The target is a Rap1a immunity protein domain-containing protein from Alphaproteobacteria.

Target sequence: MILLAAAVLISPPGMIDDSDARRIHGFDPSPDCAEWTEARRRNGPRAGALEAWVSGVLAGYNLYHPNGHRDILRGTDLAGAYAWIDNRCLADPDEALPDITIDLIAEFQIRTR

Starting minibinder: SIAEEVRRRLEENPGNDIAIVIEEQEEFLRRLKDKGAPFEAALRAINLFQRLYEAISEDDPEAEDISAELEALLN

Predicted complex (target, then binder):
């Protein structure tokens, strides 16, 4: 059951095998959504660092996804991705930013099929 | 060094800090992909770029150590 949730977010297969299971949780310490929301509100260097991290994960996904290489942000932009995270993080301040970013990829992957 | 290049671009383009770091990160990830590096290496680079941006923003000498770690990923 746990592996199935991770596998859905890491499609196609090359990104969801056991060697890829660590790709997001390598962010240590893992900031939570409360930290994301506060950083976004202050709009200082911490916000930039977290935003760049999210952008990097999305760019990495685009580069390494073997099928089609569609831009996961097609139909929106980074500001739209950050706003999506804002809304999710306001709803659940204890959630970890890497987990929310996985959810973002799964959602936007569906939109850009 | 990657840290020196980022600092130079930030000095030349005040007010574009995030865009510059995102561009440098994307180019680095493309270089990793082109050399056949696994996604795990890309994730490590992404984490290092986040730390690099903060270190440069705080004028922290750790930026040079982070830059060396990034360059090691390409070798």
């Amino acid at each position: 059951m746990i592996l199935l949730a991770a596998a859905v977010l890491i499609s196609p297969p090359g990104m969801i095998d056991d060697s890829d299971a660590r790709r997001i949780h390598g962010f240590d310490p893992s900031p939570d959504c409360a930290e994301w929301t506060e950083a976004r509100r202050r709009n200082g260097p911490r916000a930039g660092a977290l935003e760049a991290w999210v952008s990097g994960v999305l760019a990495g996904y685009n580069l390494y996804h073997p099928n089609g290489h569609r831009d996961i942000l097609r139909g929106t932009d980074l500001a739209g991705a950050y706003a999506w995270i804002d809304n999710r993080c306001l709803a659940d301040p204890d959630e970890a930013l890497p987990d929310i970013t996985i959810d973002l990829i799964a959602e936007f992957q569906i939109r850009t099929r | 060094s990657i840290a020196e290049e980022v600092r130079r671009r930030l000095e030349e383009n005040p007010g574009n800090d995030i865009a510059i770091v995102i561009e440098e990160q994307e180019e680095f990830l493309r270089r990793l992909k082109d050399k056949g590096a696994p996604f795990e290496a890309a994730l490590r680079a992404i984490n290092l770029f986040q730390r690099l941006y903060e270190a440069i923003s705080e004028d922290d000498p750790e930026a040079e150590d982070i830059s060396a770690e990034l360059e090691a990923l390409l070798n």

All structures here, and the effect of each sequence change, are computed predictions rather than measurements.

## Variant 1: L32Y/A37V/A42V

Binder Leu32 grazes target Tyr64, Ala37 hydrogen-bonds to it through the backbone, and Ala42 rests against it. The variant is predicted to bind far worse than the starting design, which remains the current lead. No reliable placement emerges. Three larger side chains may crowd the tyrosine, but their effects cannot be separated.

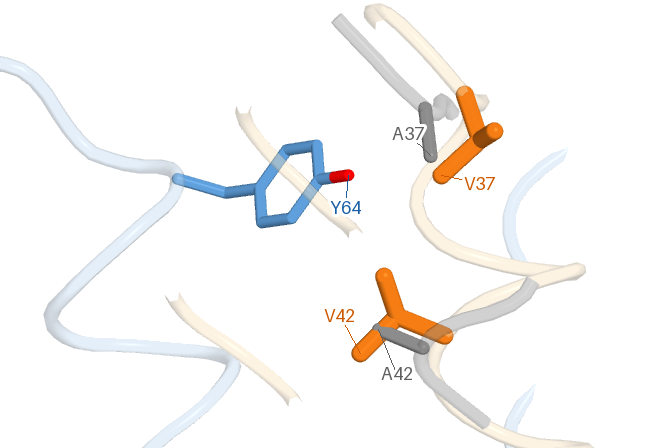
A42V and A37V beside target Tyr64, with old side chains gray, new ones orange and target residues blue. Throughout, dashed lines are the polar contacts of just the one model drawn; the description keeps to bonds found in a majority of the models.

## Variant 2: Q25N/A37M/L43M

Binder Gln25 hydrogen-bonds to the backbone of target Ala52, Ala37 bonds to target Tyr64, and Leu43 touches target Arg23 and Ile24. Given these replacements, predicted binding drops sharply, and the lead stands. The binder's position becomes too uncertain to read contacts, though asparagine may be too short to keep glutamine's bond.

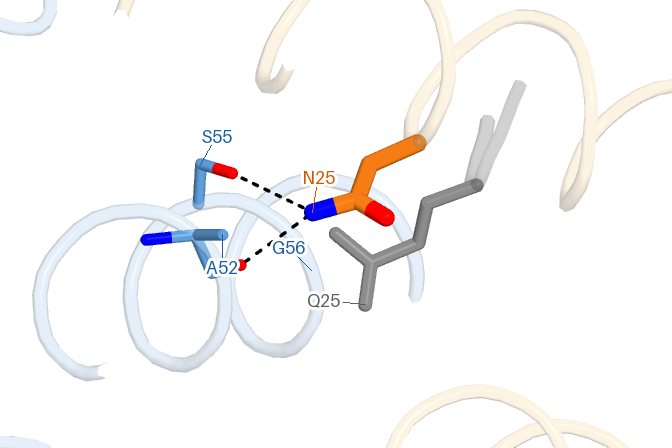
Q25N near target Ala52, Ser55 and Gly56.

## Variant 3: Q25L/L43Y

Besides its hydrogen bond, binder Gln25 lies against target Gly56, while Leu43 meets the target's Arg23 and Ile24. The predicted outcome is a loss of affinity, so neither replacement is kept. Tyr43 bonds to the backbone of target Ile24 and His25, but nonpolar Leu25 forfeits the bond to target Ala52, which may matter more.

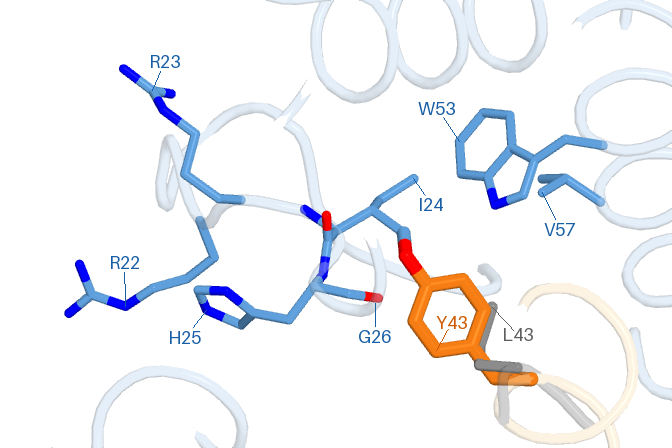
L43Y among target Arg23, Ile24, His25 and Trp53.

## Variant 4: K33R/E40A/Q50L

Binder Lys33 touches target Tyr64, Glu40 has no steady partner, and Gln50 sits against target Phe27, Ala49 and Trp53. After these replacements, the binder is expected to lose affinity relative to the current lead, which stays. Arg33 adds a bond to the backbone of target Leu63 and Leu50 keeps the same neighbors, so the contacts do not explain the loss.

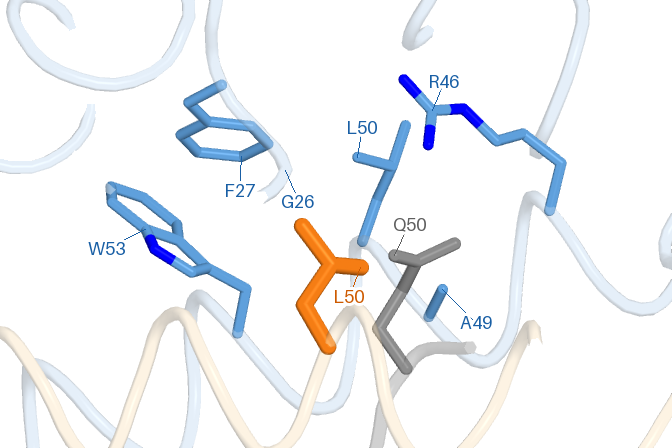
Q50L against target Phe27, Ala49 and Trp53.

## Variant 5: F39P/Q50A

Binder Phe39 contacts target Arg23, Gly60 and Tyr64, and Gln50 faces the nonpolar patch around target Trp53. With F39P/Q50A in place, the modelled binder binds better and becomes the current lead. Pro39 touches target Ala6, Leu9, Ile10 and Tyr64, and Ala50 retains glutamine's partners. Proline may suit the start of the binder's third helix, and alanine may fit the patch without burying a polar group. Either could be responsible.

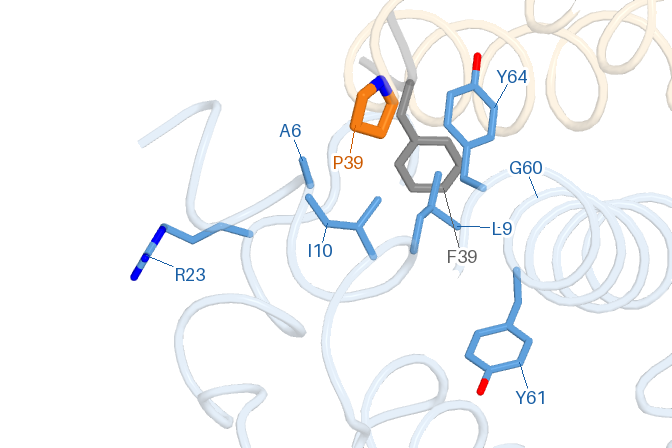
F39P with target Ala6, Leu9, Ile10 and Tyr64.

## Variant 6: L29K

Leu29, on the binder's second helix, covers target Gly56. The binder bearing L29K is predicted to fall far short of the current lead and is discarded. It has no dependable bound arrangement. Glycine leaves a bare stretch of helix surface, which probably suits a nonpolar cover better than a charge.

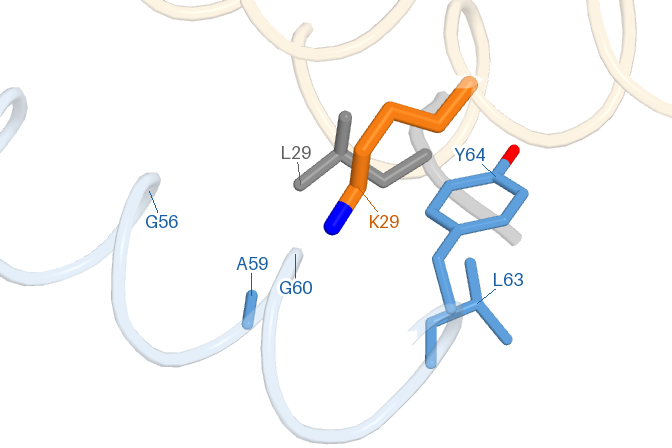
L29K near target Gly56, Ala59 and Gly60.

## Variant 7: R51K/E54R

Binder Arg51 brushes target Gly26, and Glu54 forms a salt bridge with target Arg46. This variant is predicted to bind far worse and is set aside. Lys51 and Arg54 scarcely reach the target. The likely cause is the exchange of an attractive charge pair for two positive charges, although E54R is not tested alone.

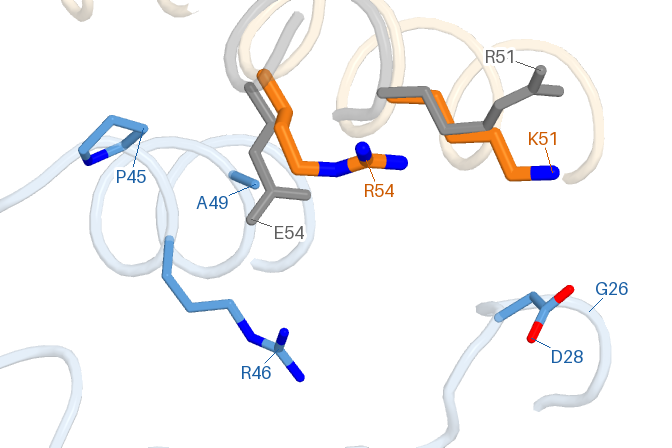
E54R and R51K near target Asp28, Arg46 and Ala49.

## Variant 8: A37F/P39E

Binder Ala37 and Pro39 both engage target Tyr64, and Pro39 also reaches the target's N-terminal segment. Predicted binding stays about level, leaving the lead unchanged. Phe37 keeps the backbone bond, while Glu39 touches target Met15 and Tyr64 and hydrogen-bonds to target His65. The new contacts may offset those lost.

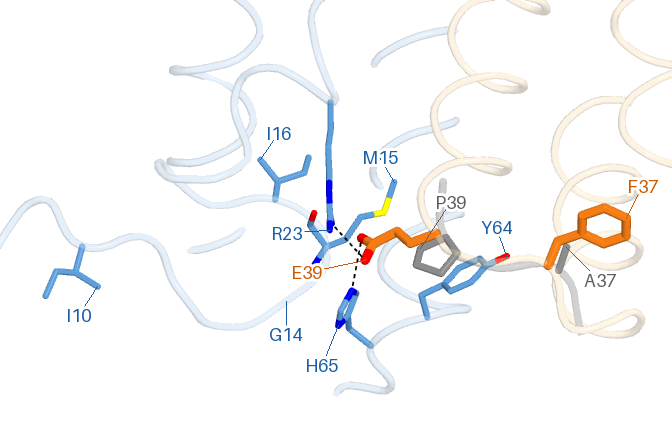
P39E and A37F with target Met15, Tyr64 and His65.

## Variant 9: I18R

Ile18, on the binder's second helix, rests on target Gly48 and Ala52. The predicted outcome is a gain of affinity, and I18R joins the current lead. Arg18 forms a salt bridge with target Glu51 and hydrogen-bonds to the target's Asn43 side chain and the backbone of Asn43 and Gly44. Arginine appears to do two jobs: its long stem preserves packing, against target Ala47 and Gly48, while its charged tip engages polar groups that isoleucine cannot.

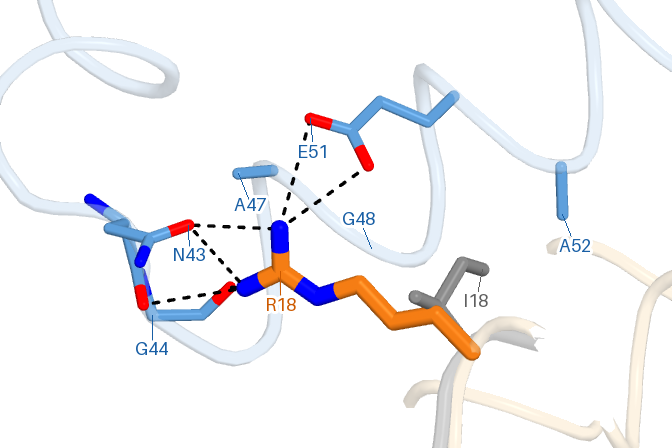
I18R with target Asn43, Gly44, Gly48 and Glu51.

## Variant 10: E64D

Glu64, on the binder's fourth helix, makes no lasting target contact. After E64D, expected affinity is about equal to that of the current lead, which is retained. Asp64 also stays clear of the target and carries the same charge, so it probably disturbs little.

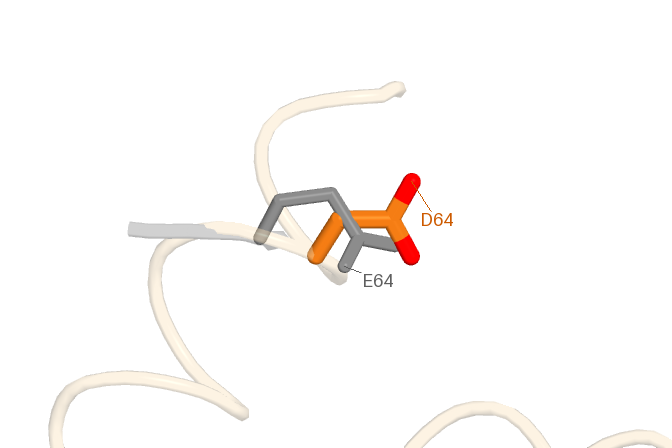
E64D, with no target residue close enough to draw.

## Variant 11: A37Y

Ala37 lies in a binder loop, bonded to target Tyr64. With A37Y in place, the binder is predicted to bind about the same, and alanine stays. Tyr37 keeps the bond, presumably because it uses the backbone and depends little on the side chain.

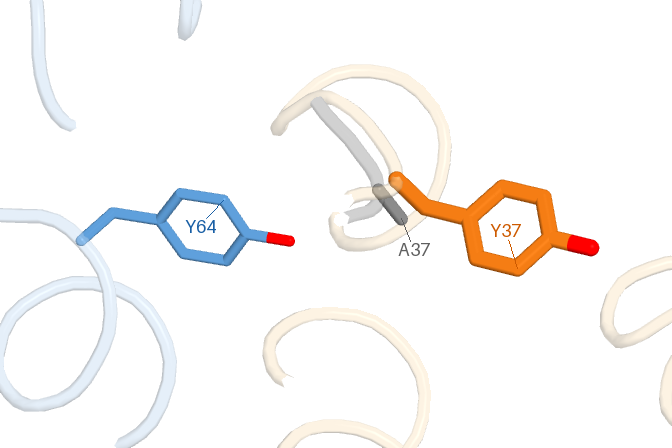
A37Y beside target Tyr64.

## Variant 12: R18E/L32K

Binder Arg18 pairs with target Glu51, and Leu32 skims target Tyr64. The binder bearing R18E/L32K is predicted to underperform the current lead and is dropped. Glu18 loses arginine's hydrogen bonds and puts a negative charge beside target Glu51, while Lys32 finds no steady partner. Repulsion in place of a salt bridge likely contributes.

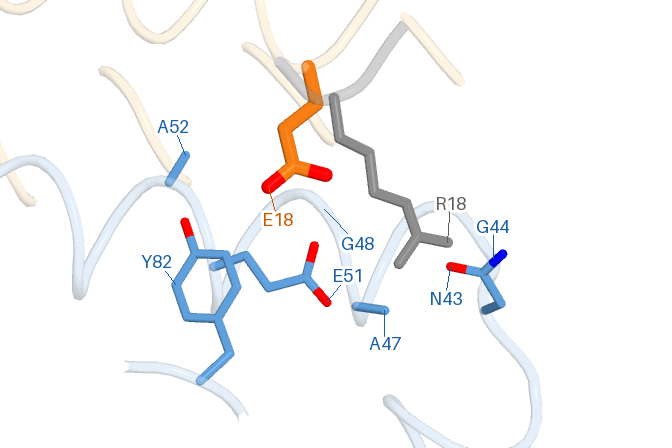
R18E near target Asn43, Gly44 and Glu51.

## Variant 13: K33Y

In the current lead, binder Lys33 bonds to the backbone of target Leu63 and leans on target Tyr64. The K33Y variant is predicted to bind about as well and is not adopted. Tyr33 lies against both residues without the bond, suggesting that packing can compensate.

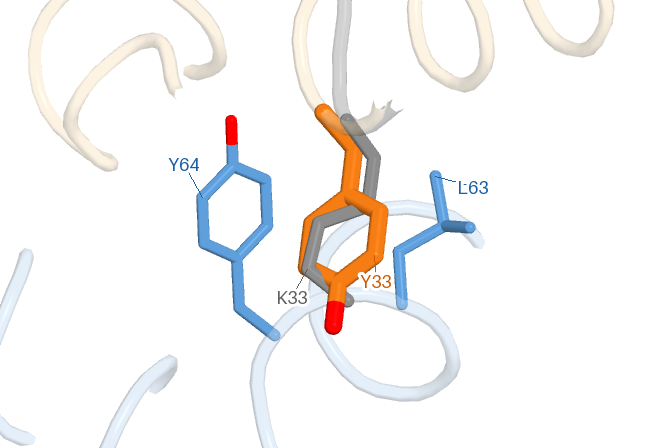
K33Y against target Leu63 and Tyr64.

## Variant 14: P39N/A42L

Binder Pro39 and Ala42 both touch target Tyr64. Given P39N/A42L, computed binding drops, and the lead holds. Both new residues keep that contact, and Leu42 also reaches target Gly60. Leucine may crowd the helices, or losing proline may carry a cost; the contacts do not decide.

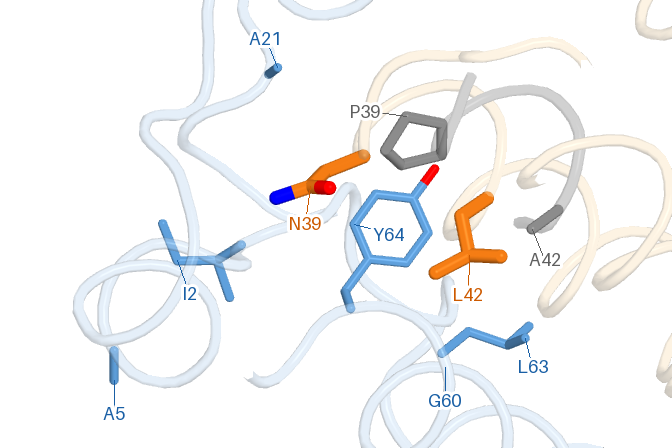
P39N and A42L near target Gly60 and Tyr64.

## Variant 15: Q25K/R51D

Binder Gln25 bonds to target Ala52, while Arg51 now has no consistent target contact. The predicted outcome is a large loss of affinity, and both replacements are rejected. Lys25 keeps the bond and adds another to target Ser55, and Asp51 grazes target Phe27. Partly burying lysine's charge may cost more than its bonds repay.

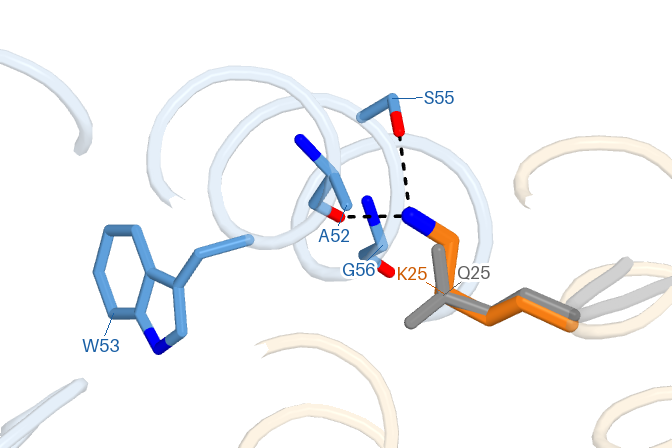
Q25K with target Ala52, Ser55 and Gly56.

## Variant 16: L10F/E27A/S57M

Binder Ser57 touches target Pro45, whereas Leu10 and Glu27 have no steady target partners. After these replacements, the binder is expected to gain affinity, and all three enter the current lead. Met57 and now binder Glu58 meet target Pro45. Methionine may cover the nonpolar ring better, but Phe10 and Ala27, still off the interface, could help through the binder's fold.

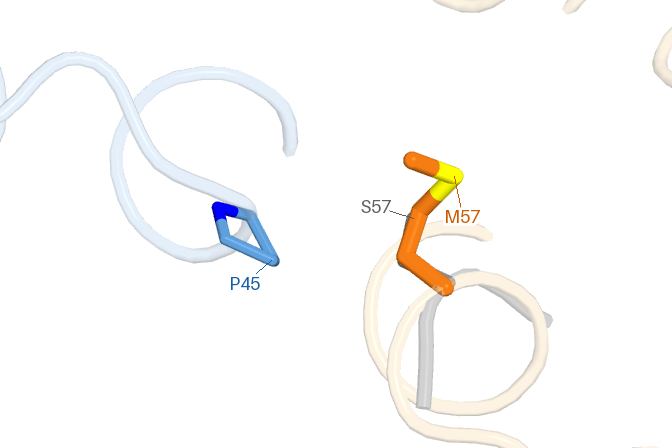
S57M beside target Pro45.

## Variant 17: E58I

Binder Glu58 lies against target Pro45. With E58I in place, modelled binding is much the same, so glutamate stays. Ile58 keeps the contact, which suggests that this position does not need a charge.

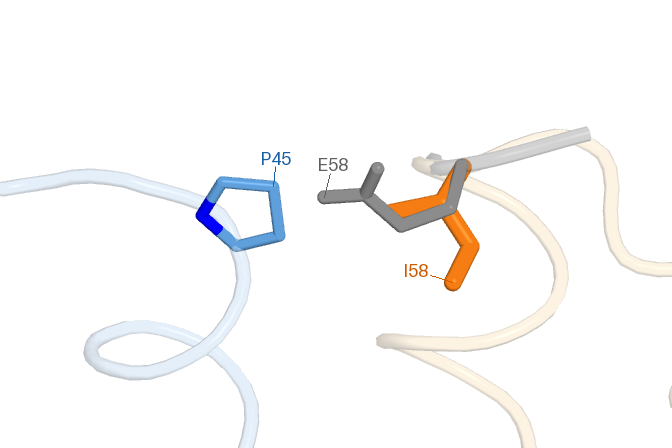
E58I beside target Pro45.

## Variant 18: V21T/K33F/A42D

Binder Val21 brushes target Ala52, Lys33 meets target Leu63 and Tyr64, and Ala42 touches the same tyrosine. The binder bearing these replacements is predicted to trail far behind the current lead, which stands. It shifts on the target, and Phe33, Asp42 and binder Ala37 all lose or loosen their contact with target Tyr64. A charge at the close-fitting binder position 42 is a plausible cause.

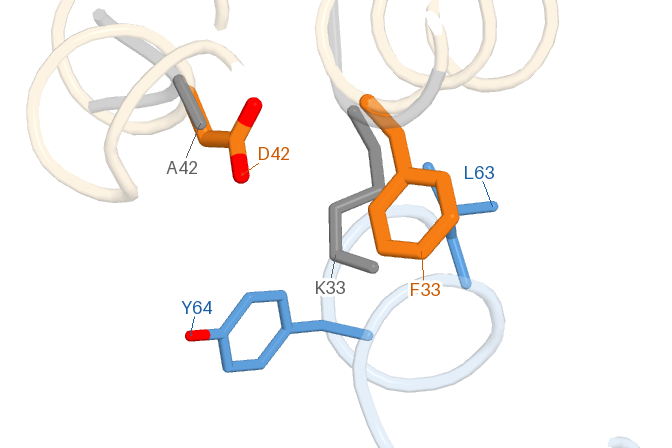
K33F and A42D near target Leu63 and Tyr64, with the old binder laid onto the new pose.

## Variant 19: V21Q/Q25K/L29I

Binder Val21 and Gln25 face target Ala52, and binder Gln25 and Leu29 cover target Gly56. This variant is predicted to bind far worse and is not kept. Gln21 settles against target Ala52, Lys25 again adds a bond to target Ser55, and Ile29 trades target Gly56 for Leu63. A partly buried lysine and poorer cover of the glycine may both contribute.

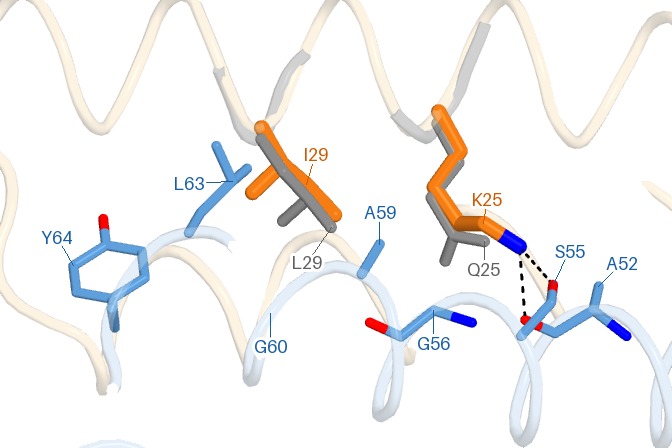
Q25K and L29I near target Ala52, Ser55, Gly56 and Leu63.

## What the predictions favor

The best design carries L10F/I18R/E27A/F39P/Q50A/S57M. It is predicted to bind far better than the start, with a confidently modelled interface.

Final sequence: SIAEEVRRRFEENPGNDRAIVIEEQEAFLRRLKDKGAPPEAALRAINLFARLYEAIMEDDPEAEDISAELEALLN

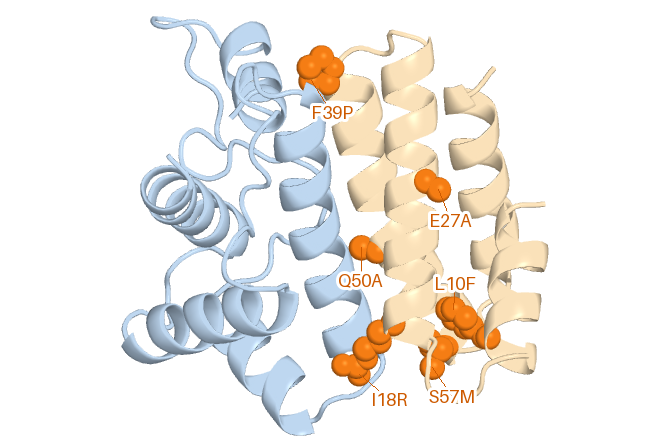
The final complex, with the target pale blue, the binder pale orange and side chains that differ from the start as orange spheres.

The predictions favor two binder helices laid along the target helix from Pro45 to Tyr64, with complementary charges near one end. Binder Arg18, the only gain traced to a single replacement, pairs with target Glu51, and binder Glu54 pairs with target Arg46.

The middle of the site appears to want uncharged side chains. Binder Gln25 bonds to the target backbone, Leu29 and Ile46 cover target Gly56, and Asn47 bonds to target Trp53. Binder Tyr53 rests on target Pro45, while a small Ala42 and the backbone at binder position 37 hold target Tyr64. Binder Pro39, Ala50 and Met57 are favored too, though only in combinations, and positions 33, 37, 58 and 64 tolerate some change.

The predictions argue most directly against lysine at binder position 29. Combined replacements also counsel against reversing the binder's charges at 18 or 54, replacing Gln25, or adding bulk or charge at 42, even when the change offers extra contacts.